Tuning a minibinder against a TonB-dependent receptor

The target is a TonB-dependent receptor from Rhodanobacteraceae, or possibly one domain of it. The site lies mostly across its beta strands, where aromatic and charged side chains sit close together.

Target sequence: MAEVAGMTSNGFNYTAEYLGAVHDSVYWSATFRLNGIYRGMRHGRVFEVSELSSTELQVAIQDDIEDTWVNEH

The binder has 78 residues in three helices and starts as: HSNFDRITERMIERFVAERGEERFDAFRARFVRILFEVQVEAAEETRGMGYAELIDRAVALFERRVEELFEEFFAAAQ

The predicted pose of the binder on its target:
Amino acid sequence: MAEVAGMTSNGFNYTAEYLGAVHDSVYWSATFRLNGIYRGMRHGRVFEVSELSSTELQVAIQDDIEDTWVNEH
Amino acid sequence: HSNFDRITERMIERFVAERGEERFDAFRARFVRILFEVQVEAAEETRGMGYAELIDRAVALFERRVEELFEEFFAAAQ
């Protein structure tokens, strides 16, 4: 299980986990905090991952996390 | 929001409301492990089927197991 962390463009910090591909996709789970306080948890899936390097996959997951959270908040 | 997101919001809101941050990291770690386990298990059970069947099965497994996890964390002493 791999981990990634970051900050959304609207200022939330997140930590996320993801596992290897199932059905040519990777499922991720992200936990969002603002000023250290839990604000939400979201899940998602990135598709067509067989062609991605590990770095490209991480960027794709972070982009999906950003889109998921920012479109709701 | 997916059915996973709805289940997560319900269970995590209950946990934070009842116990606060102290045990949250332990609960979250188990919660996330269950999430990934149900993906793998559902994939095996829906072999040869489509993505929709995988998700339906994974959601059913997830709901059951996170309820069990919640009860484990908050079980009264017997």

Every structure and outcome here is a computed prediction, and none is measured in an experiment. Each variant is made from, and compared with, the baseline, meaning the best design so far. Residues belong to the binder unless marked as the target's.

Problem: On helix 3, L54 rests against target H23. What does L54→Y do?

Solution: The edit is predicted to be harmless, without benefit, and is not kept. Tyrosine retains that contact, reaches target V22 and hydrogen-bonds to target R45, so extra contacts need not improve a design.

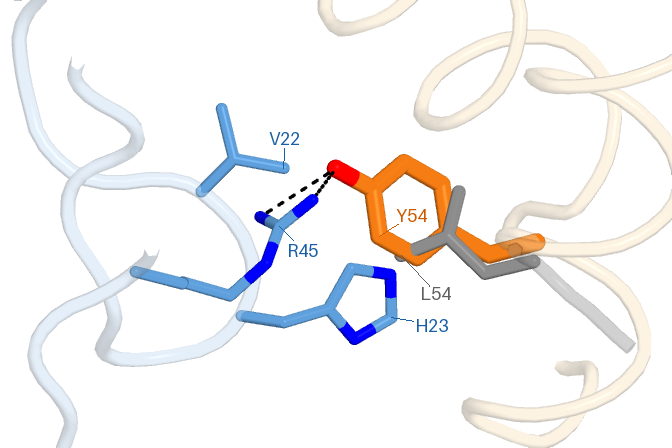
L54→Y near target V22, H23 and R45, with the old side chain gray, the new one orange and target residues blue. Each close-up shows one of several predicted models, with close polar atoms joined by dashes; the description keeps to bonds found in a majority of the models.

Problem: How does Y51→V, a smaller side chain on helix 3, compare?

Solution: It ranks about level, so the baseline stands. Valine still meets target F47 but gives up tyrosine's packing and hydrogen bond with target R45, which suggests that these are dispensable.

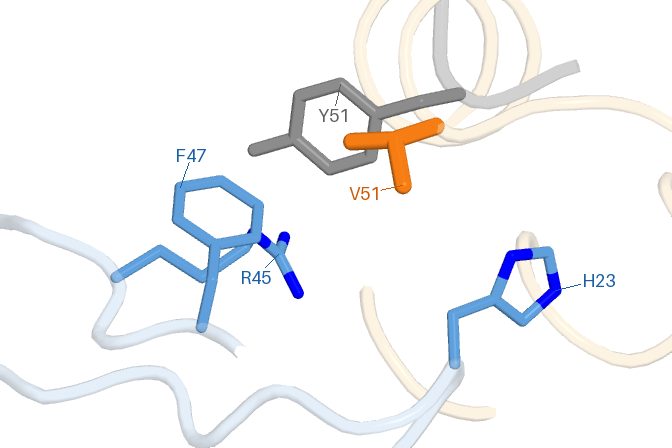
Y51→V beside target H23, R45 and F47.

Problem: What follows from M49→Q, in the loop before helix 3?

Solution: The edit is computed to be neutral and is set aside. Both side chains only graze target H23.

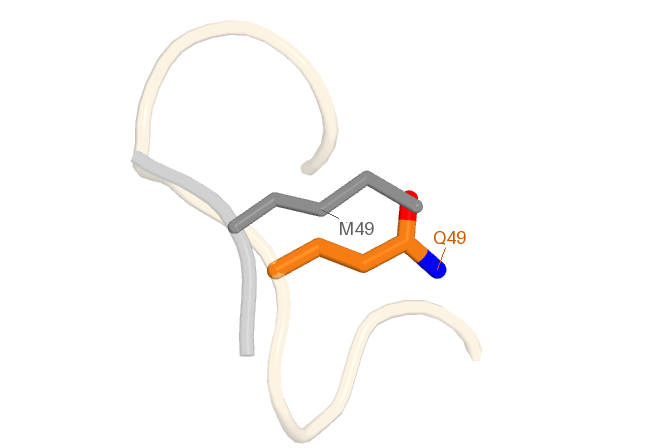
M49→Q, with no target residue near enough to draw.

Problem: F24→Y adds a hydroxyl to a ring on helix 2. How does it fare?

Solution: This variant ranks lower and is dropped. F24 lies against target Y38, whereas the tyrosine variant cannot be placed reliably on the target. The hydroxyl may be costly to bury, but there are no dependable contacts to confirm this.

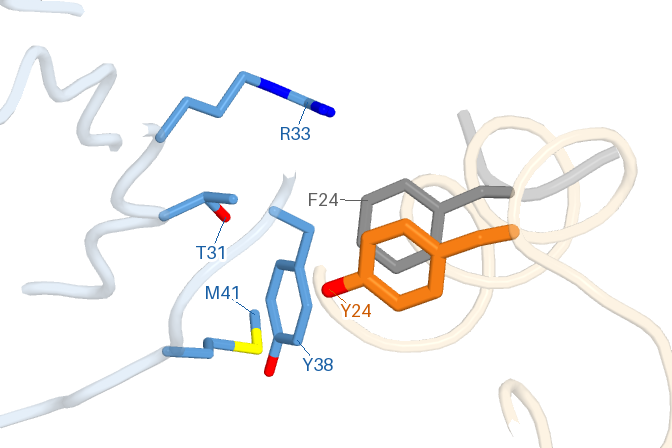
F24→Y among target T31, R33, Y38 and M41.

Problem: What happens when E71→R reverses a charge on helix 3?

Solution: The ranking hardly moves, and E71 stays. Neither side chain keeps up a contact with the target.

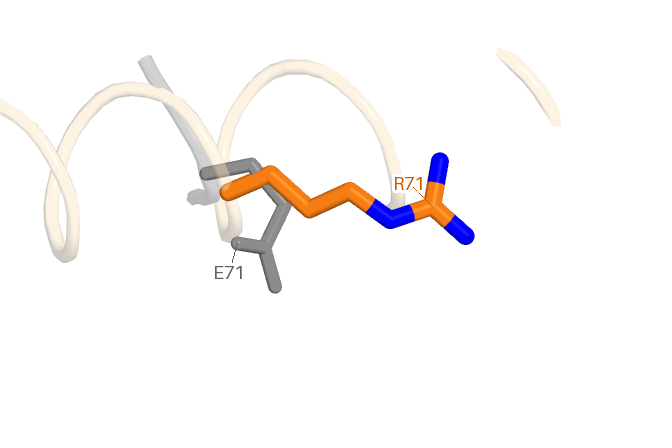
E71→R, with no target residue in drawing range.

Problem: How does H1→M + L54→E, at the N-terminus and on helix 3, compare?

Solution: The pair is predicted to be helpful and becomes the baseline. E54 trades leucine's contact with target H23 for a hydrogen bond to target Y27 and a salt bridge to target R45. Binder M1 only brushes target R42 and E72, losing histidine's hydrogen bond to the latter. Pairing an acid with the arginine is a plausible benefit, but neither edit is tested alone.

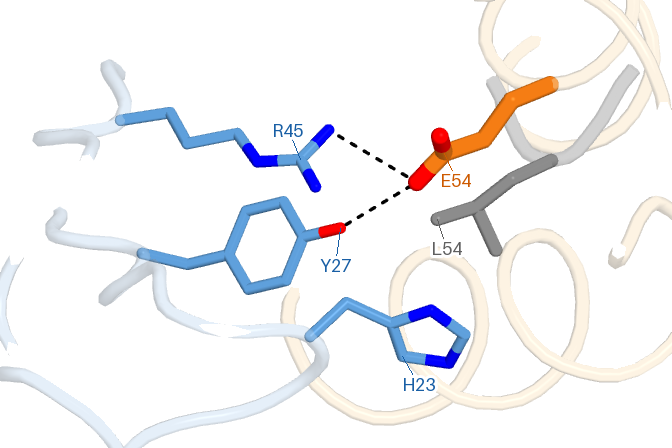
L54→E with target H23, Y27 and R45.

Problem: In the middle of helix 2, what does L35→Y do?

Solution: The variant ranks far higher and is carried forward. In the baseline, leucine touches target H43. Tyrosine keeps that contact, adds target Y27 and hydrogen-bonds to the backbone of target G44. Its ring probably fills the space between the target's aromatic side chains while its hydroxyl anchors it to the strand.

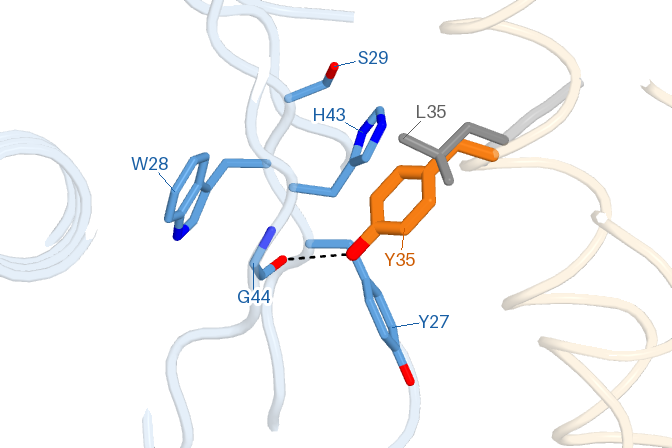
L35→Y among target Y27, W28, S29, H43 and G44.

Problem: D5→N removes a charge from helix 1. What is the effect?

Solution: It is computed to be neutral, so D5 remains. Asparagine preserves the contact with target R42 and the hydrogen bond to the backbone of target H43. Relieving the like-charge approach to target E72 brings no evident net gain.

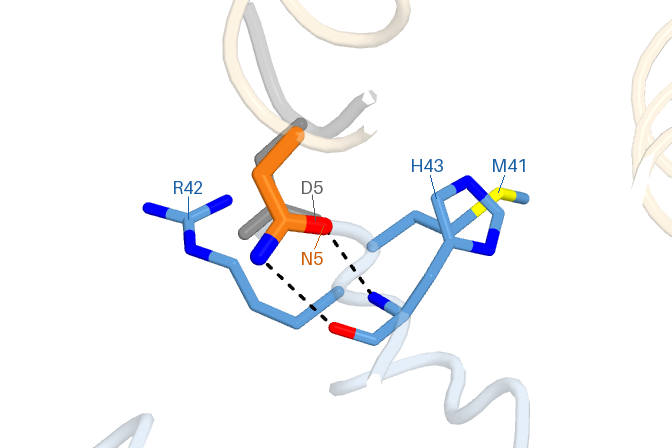
D5→N beside target M41, R42 and H43.

Problem: What comes of A43→L, a larger side chain late in helix 2?

Solution: The edit is predicted to be harmless but no advance, and is not adopted. Leucine meets target H23 just as alanine does and finds no new partner.

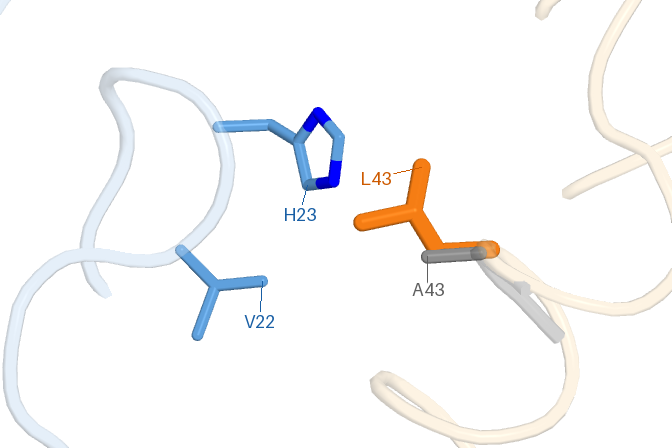
A43→L near target V22 and H23.

Problem: How does I12→H on helix 1 fare?

Solution: It is computed to be favorable and joins the baseline. Both residues lie against target Y38, but a flat imidazole may suit that ring better than a branched aliphatic group does. Shifts elsewhere could also contribute: D25 gains a salt bridge to target R33, and Y35 and F36 reach target S29.

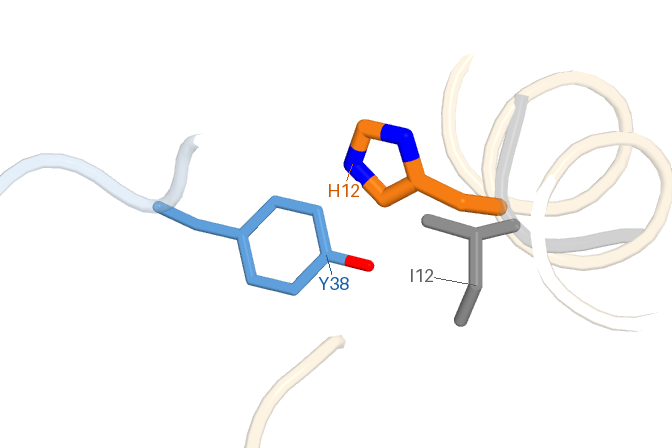
I12→H next to target Y38.

Problem: What does E21→D + F36→I, both on helix 2, do?

Solution: This variant ranks far lower and is discarded. F36 spreads across target M1, E17, Y18, L19, Y27, W28 and S29, while isoleucine reaches only target L19. D21 loses just a glancing contact with target Y38. Losing the ring is the likelier cause, although the edits are not separated.

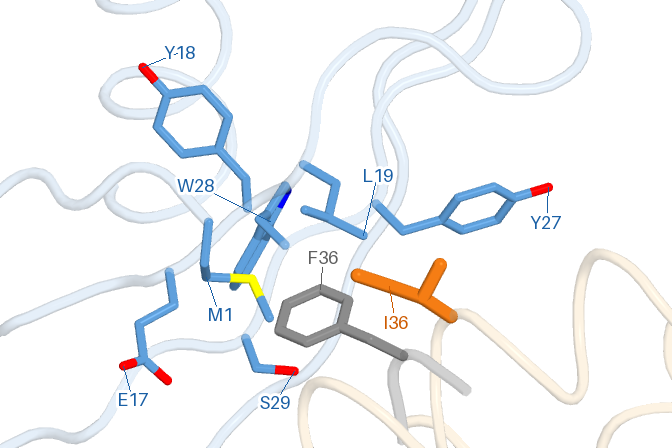
F36→I with target M1, E17, Y18, L19, Y27, W28 and S29.

Problem: How does D5→L + Y35→N, on helices 1 and 2, compare?

Solution: The pair is predicted to be very harmful, and the baseline stands. L5 still touches target R42, but its side chain cannot hydrogen-bond to the backbone of target H43. The short N35 bonds to target H43 but loses target S29 and the backbone of target G44. Either lost backbone bond, or the missing ring, could matter.

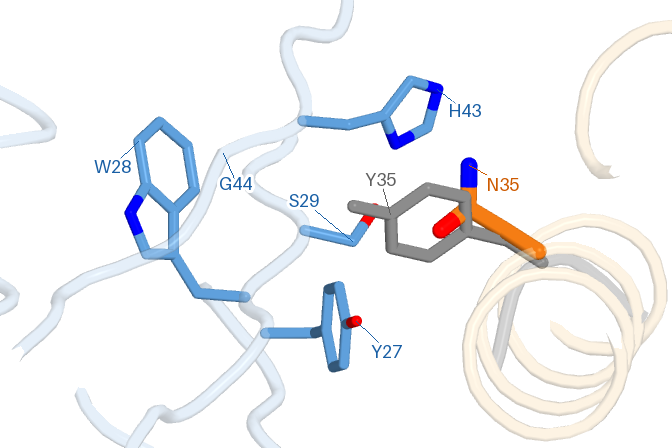
Y35→N among target Y27, W28, S29, H43 and G44.

Problem: Back on helix 3, what follows from Y51→Q?

Solution: The variant ranks about the same and is not kept. Glutamine only skims target R45 and F47, where tyrosine packs against both, so this packing seems to contribute little.

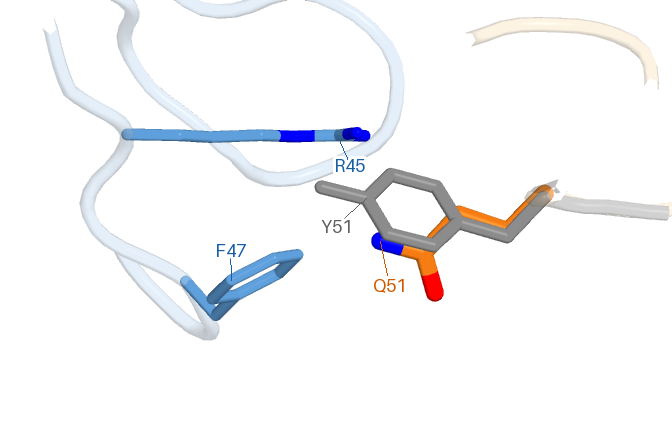
Y51→Q beside target R45 and F47.

Problem: T8→A + F24→W shrinks one side chain and enlarges another. What results?

Solution: Together they are computed to be neutral, leaving the baseline unchanged. On helix 1, A8 keeps target M41 but loses threonine's hydrogen bond to target H43. W24 rests on target Y38 as phenylalanine does, hinting that tyrosine's earlier trouble there lies in its hydroxyl more than its size.

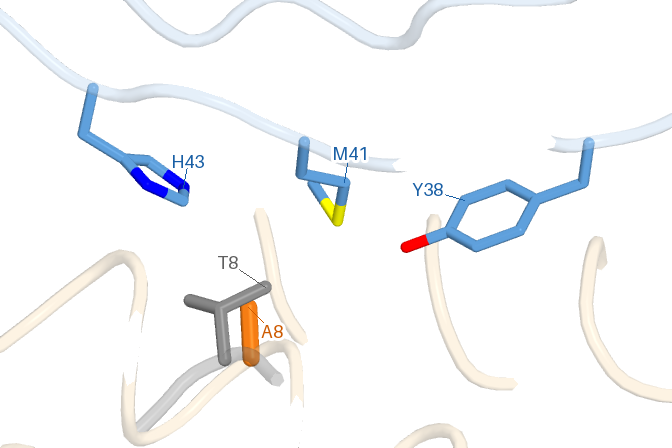
T8→A near target Y38, M41 and H43.

Problem: What is the effect of Y35→L + E54→W?

Solution: The combination is computed to be strongly unfavorable and is dropped. L35 retains target H43 but loses target S29 and the backbone bond to target G44. W54 lies against target V22, H23 and R45, without glutamate's hydrogen bond and salt bridge. The large gain from L35→Y alone points to position 35, though W54 may share the blame.

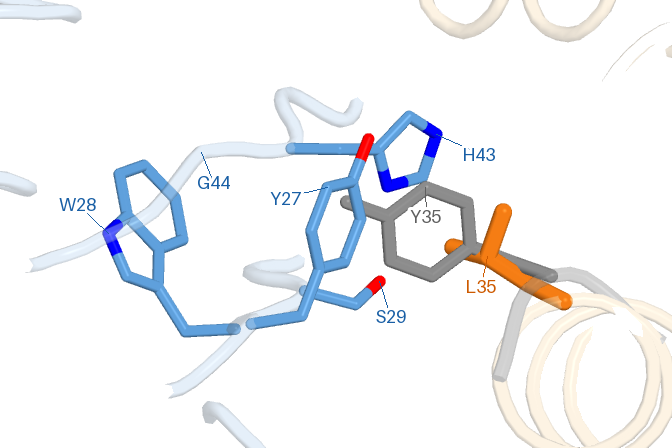
Y35→L with target Y27, W28, S29, H43 and G44.

Problem: How does H12→K on helix 1 fare?

Solution: Lysine ranks lower, so H12 stays. Both touch target Y38, and the contacts do not clearly explain the difference. A preference for a compact ring would fit histidine outranking both lysine and isoleucine.

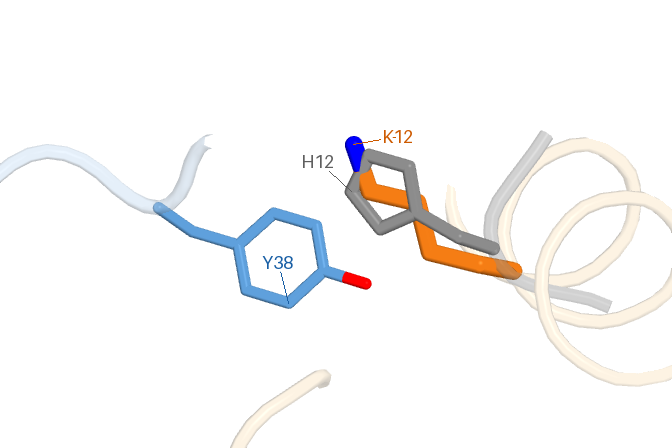
H12→K next to target Y38.

Problem: What does R19→I + F31→M, on helices 1 and 2, do?

Solution: The pair is predicted to be helpful and becomes the baseline. Position 19 has no lasting target contact before or after. F31 grazes target M41 and H43, and M31 grazes only the former. Elsewhere, D5 gains a hydrogen bond to target H43 as T8 loses one, and E54 loses its salt bridge to target R45. These shifts neither explain the gain nor single out an edit.

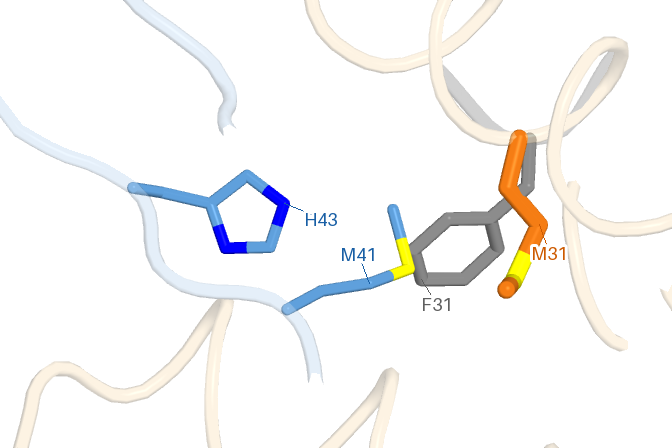
F31→M beside target M41 and H43.

Problem: What happens when M31→I puts a branched side chain on helix 2?

Solution: The ranking is essentially unchanged, and M31 is retained. Isoleucine brushes target H43 as well as target M41, but like methionine it stays at the margin of the interface.

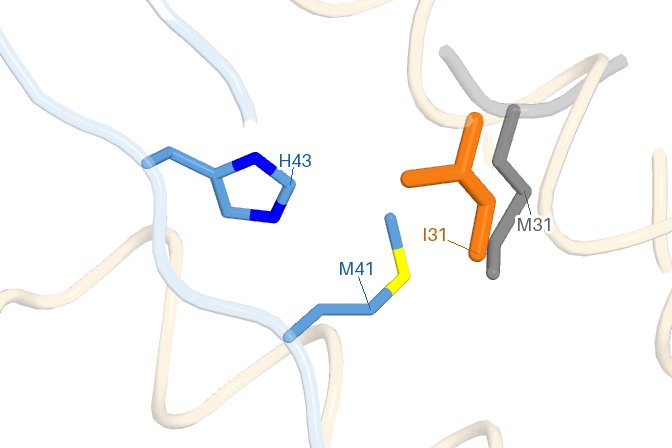
M31→I beside target M41 and H43.

The best design overall carries H1→M + I12→H + R19→I + F31→M + L35→Y + L54→E. It ranks far higher than the start, and its interface is predicted with confidence.

Final sequence: MSNFDRITERMHERFVAEIGEERFDAFRARMVRIYFEVQVEAAEETRGMGYAEEIDRAVALFERRVEELFEEFFAAAQ

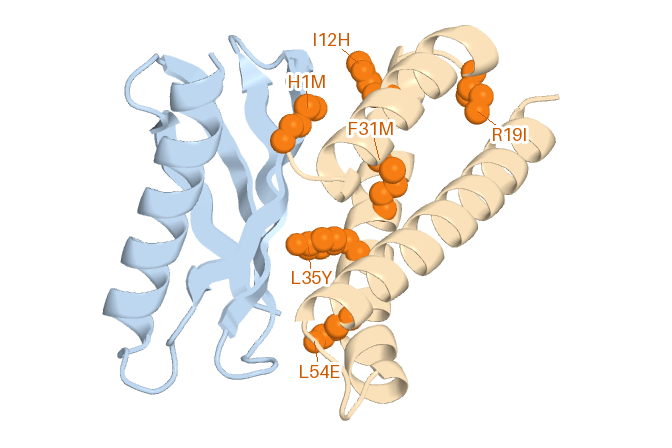
The final complex, with the target pale blue, the binder pale orange and side chains that differ from the start as orange spheres.

The predictions favor a binder that lays aromatic side chains from helix 2 across the target's strands. The clearest preference is tyrosine at 35, with its ring against target Y27 and H43 and hydrogen bonds to the backbone of target W28 and G44. Beside it, phenylalanine at 36 covers the broad patch around target L19, though its evidence comes from a paired edit. Against target Y38, the predictions favor histidine at 12 and phenylalanine at 24, where tryptophan also appears tolerated.

At position 5, aspartate or asparagine supplies a hydrogen bond to the backbone of target H43. Glutamate at 54 and methionine at 31 each arrive in a favorable pair, so their separate value is uncertain. Positions 43, 49, 51 and 71 accept the substitutions tried. The predictions argue against smaller, nonaromatic side chains at 35 and probably 36, against tyrosine at 24, and against lysine at 12.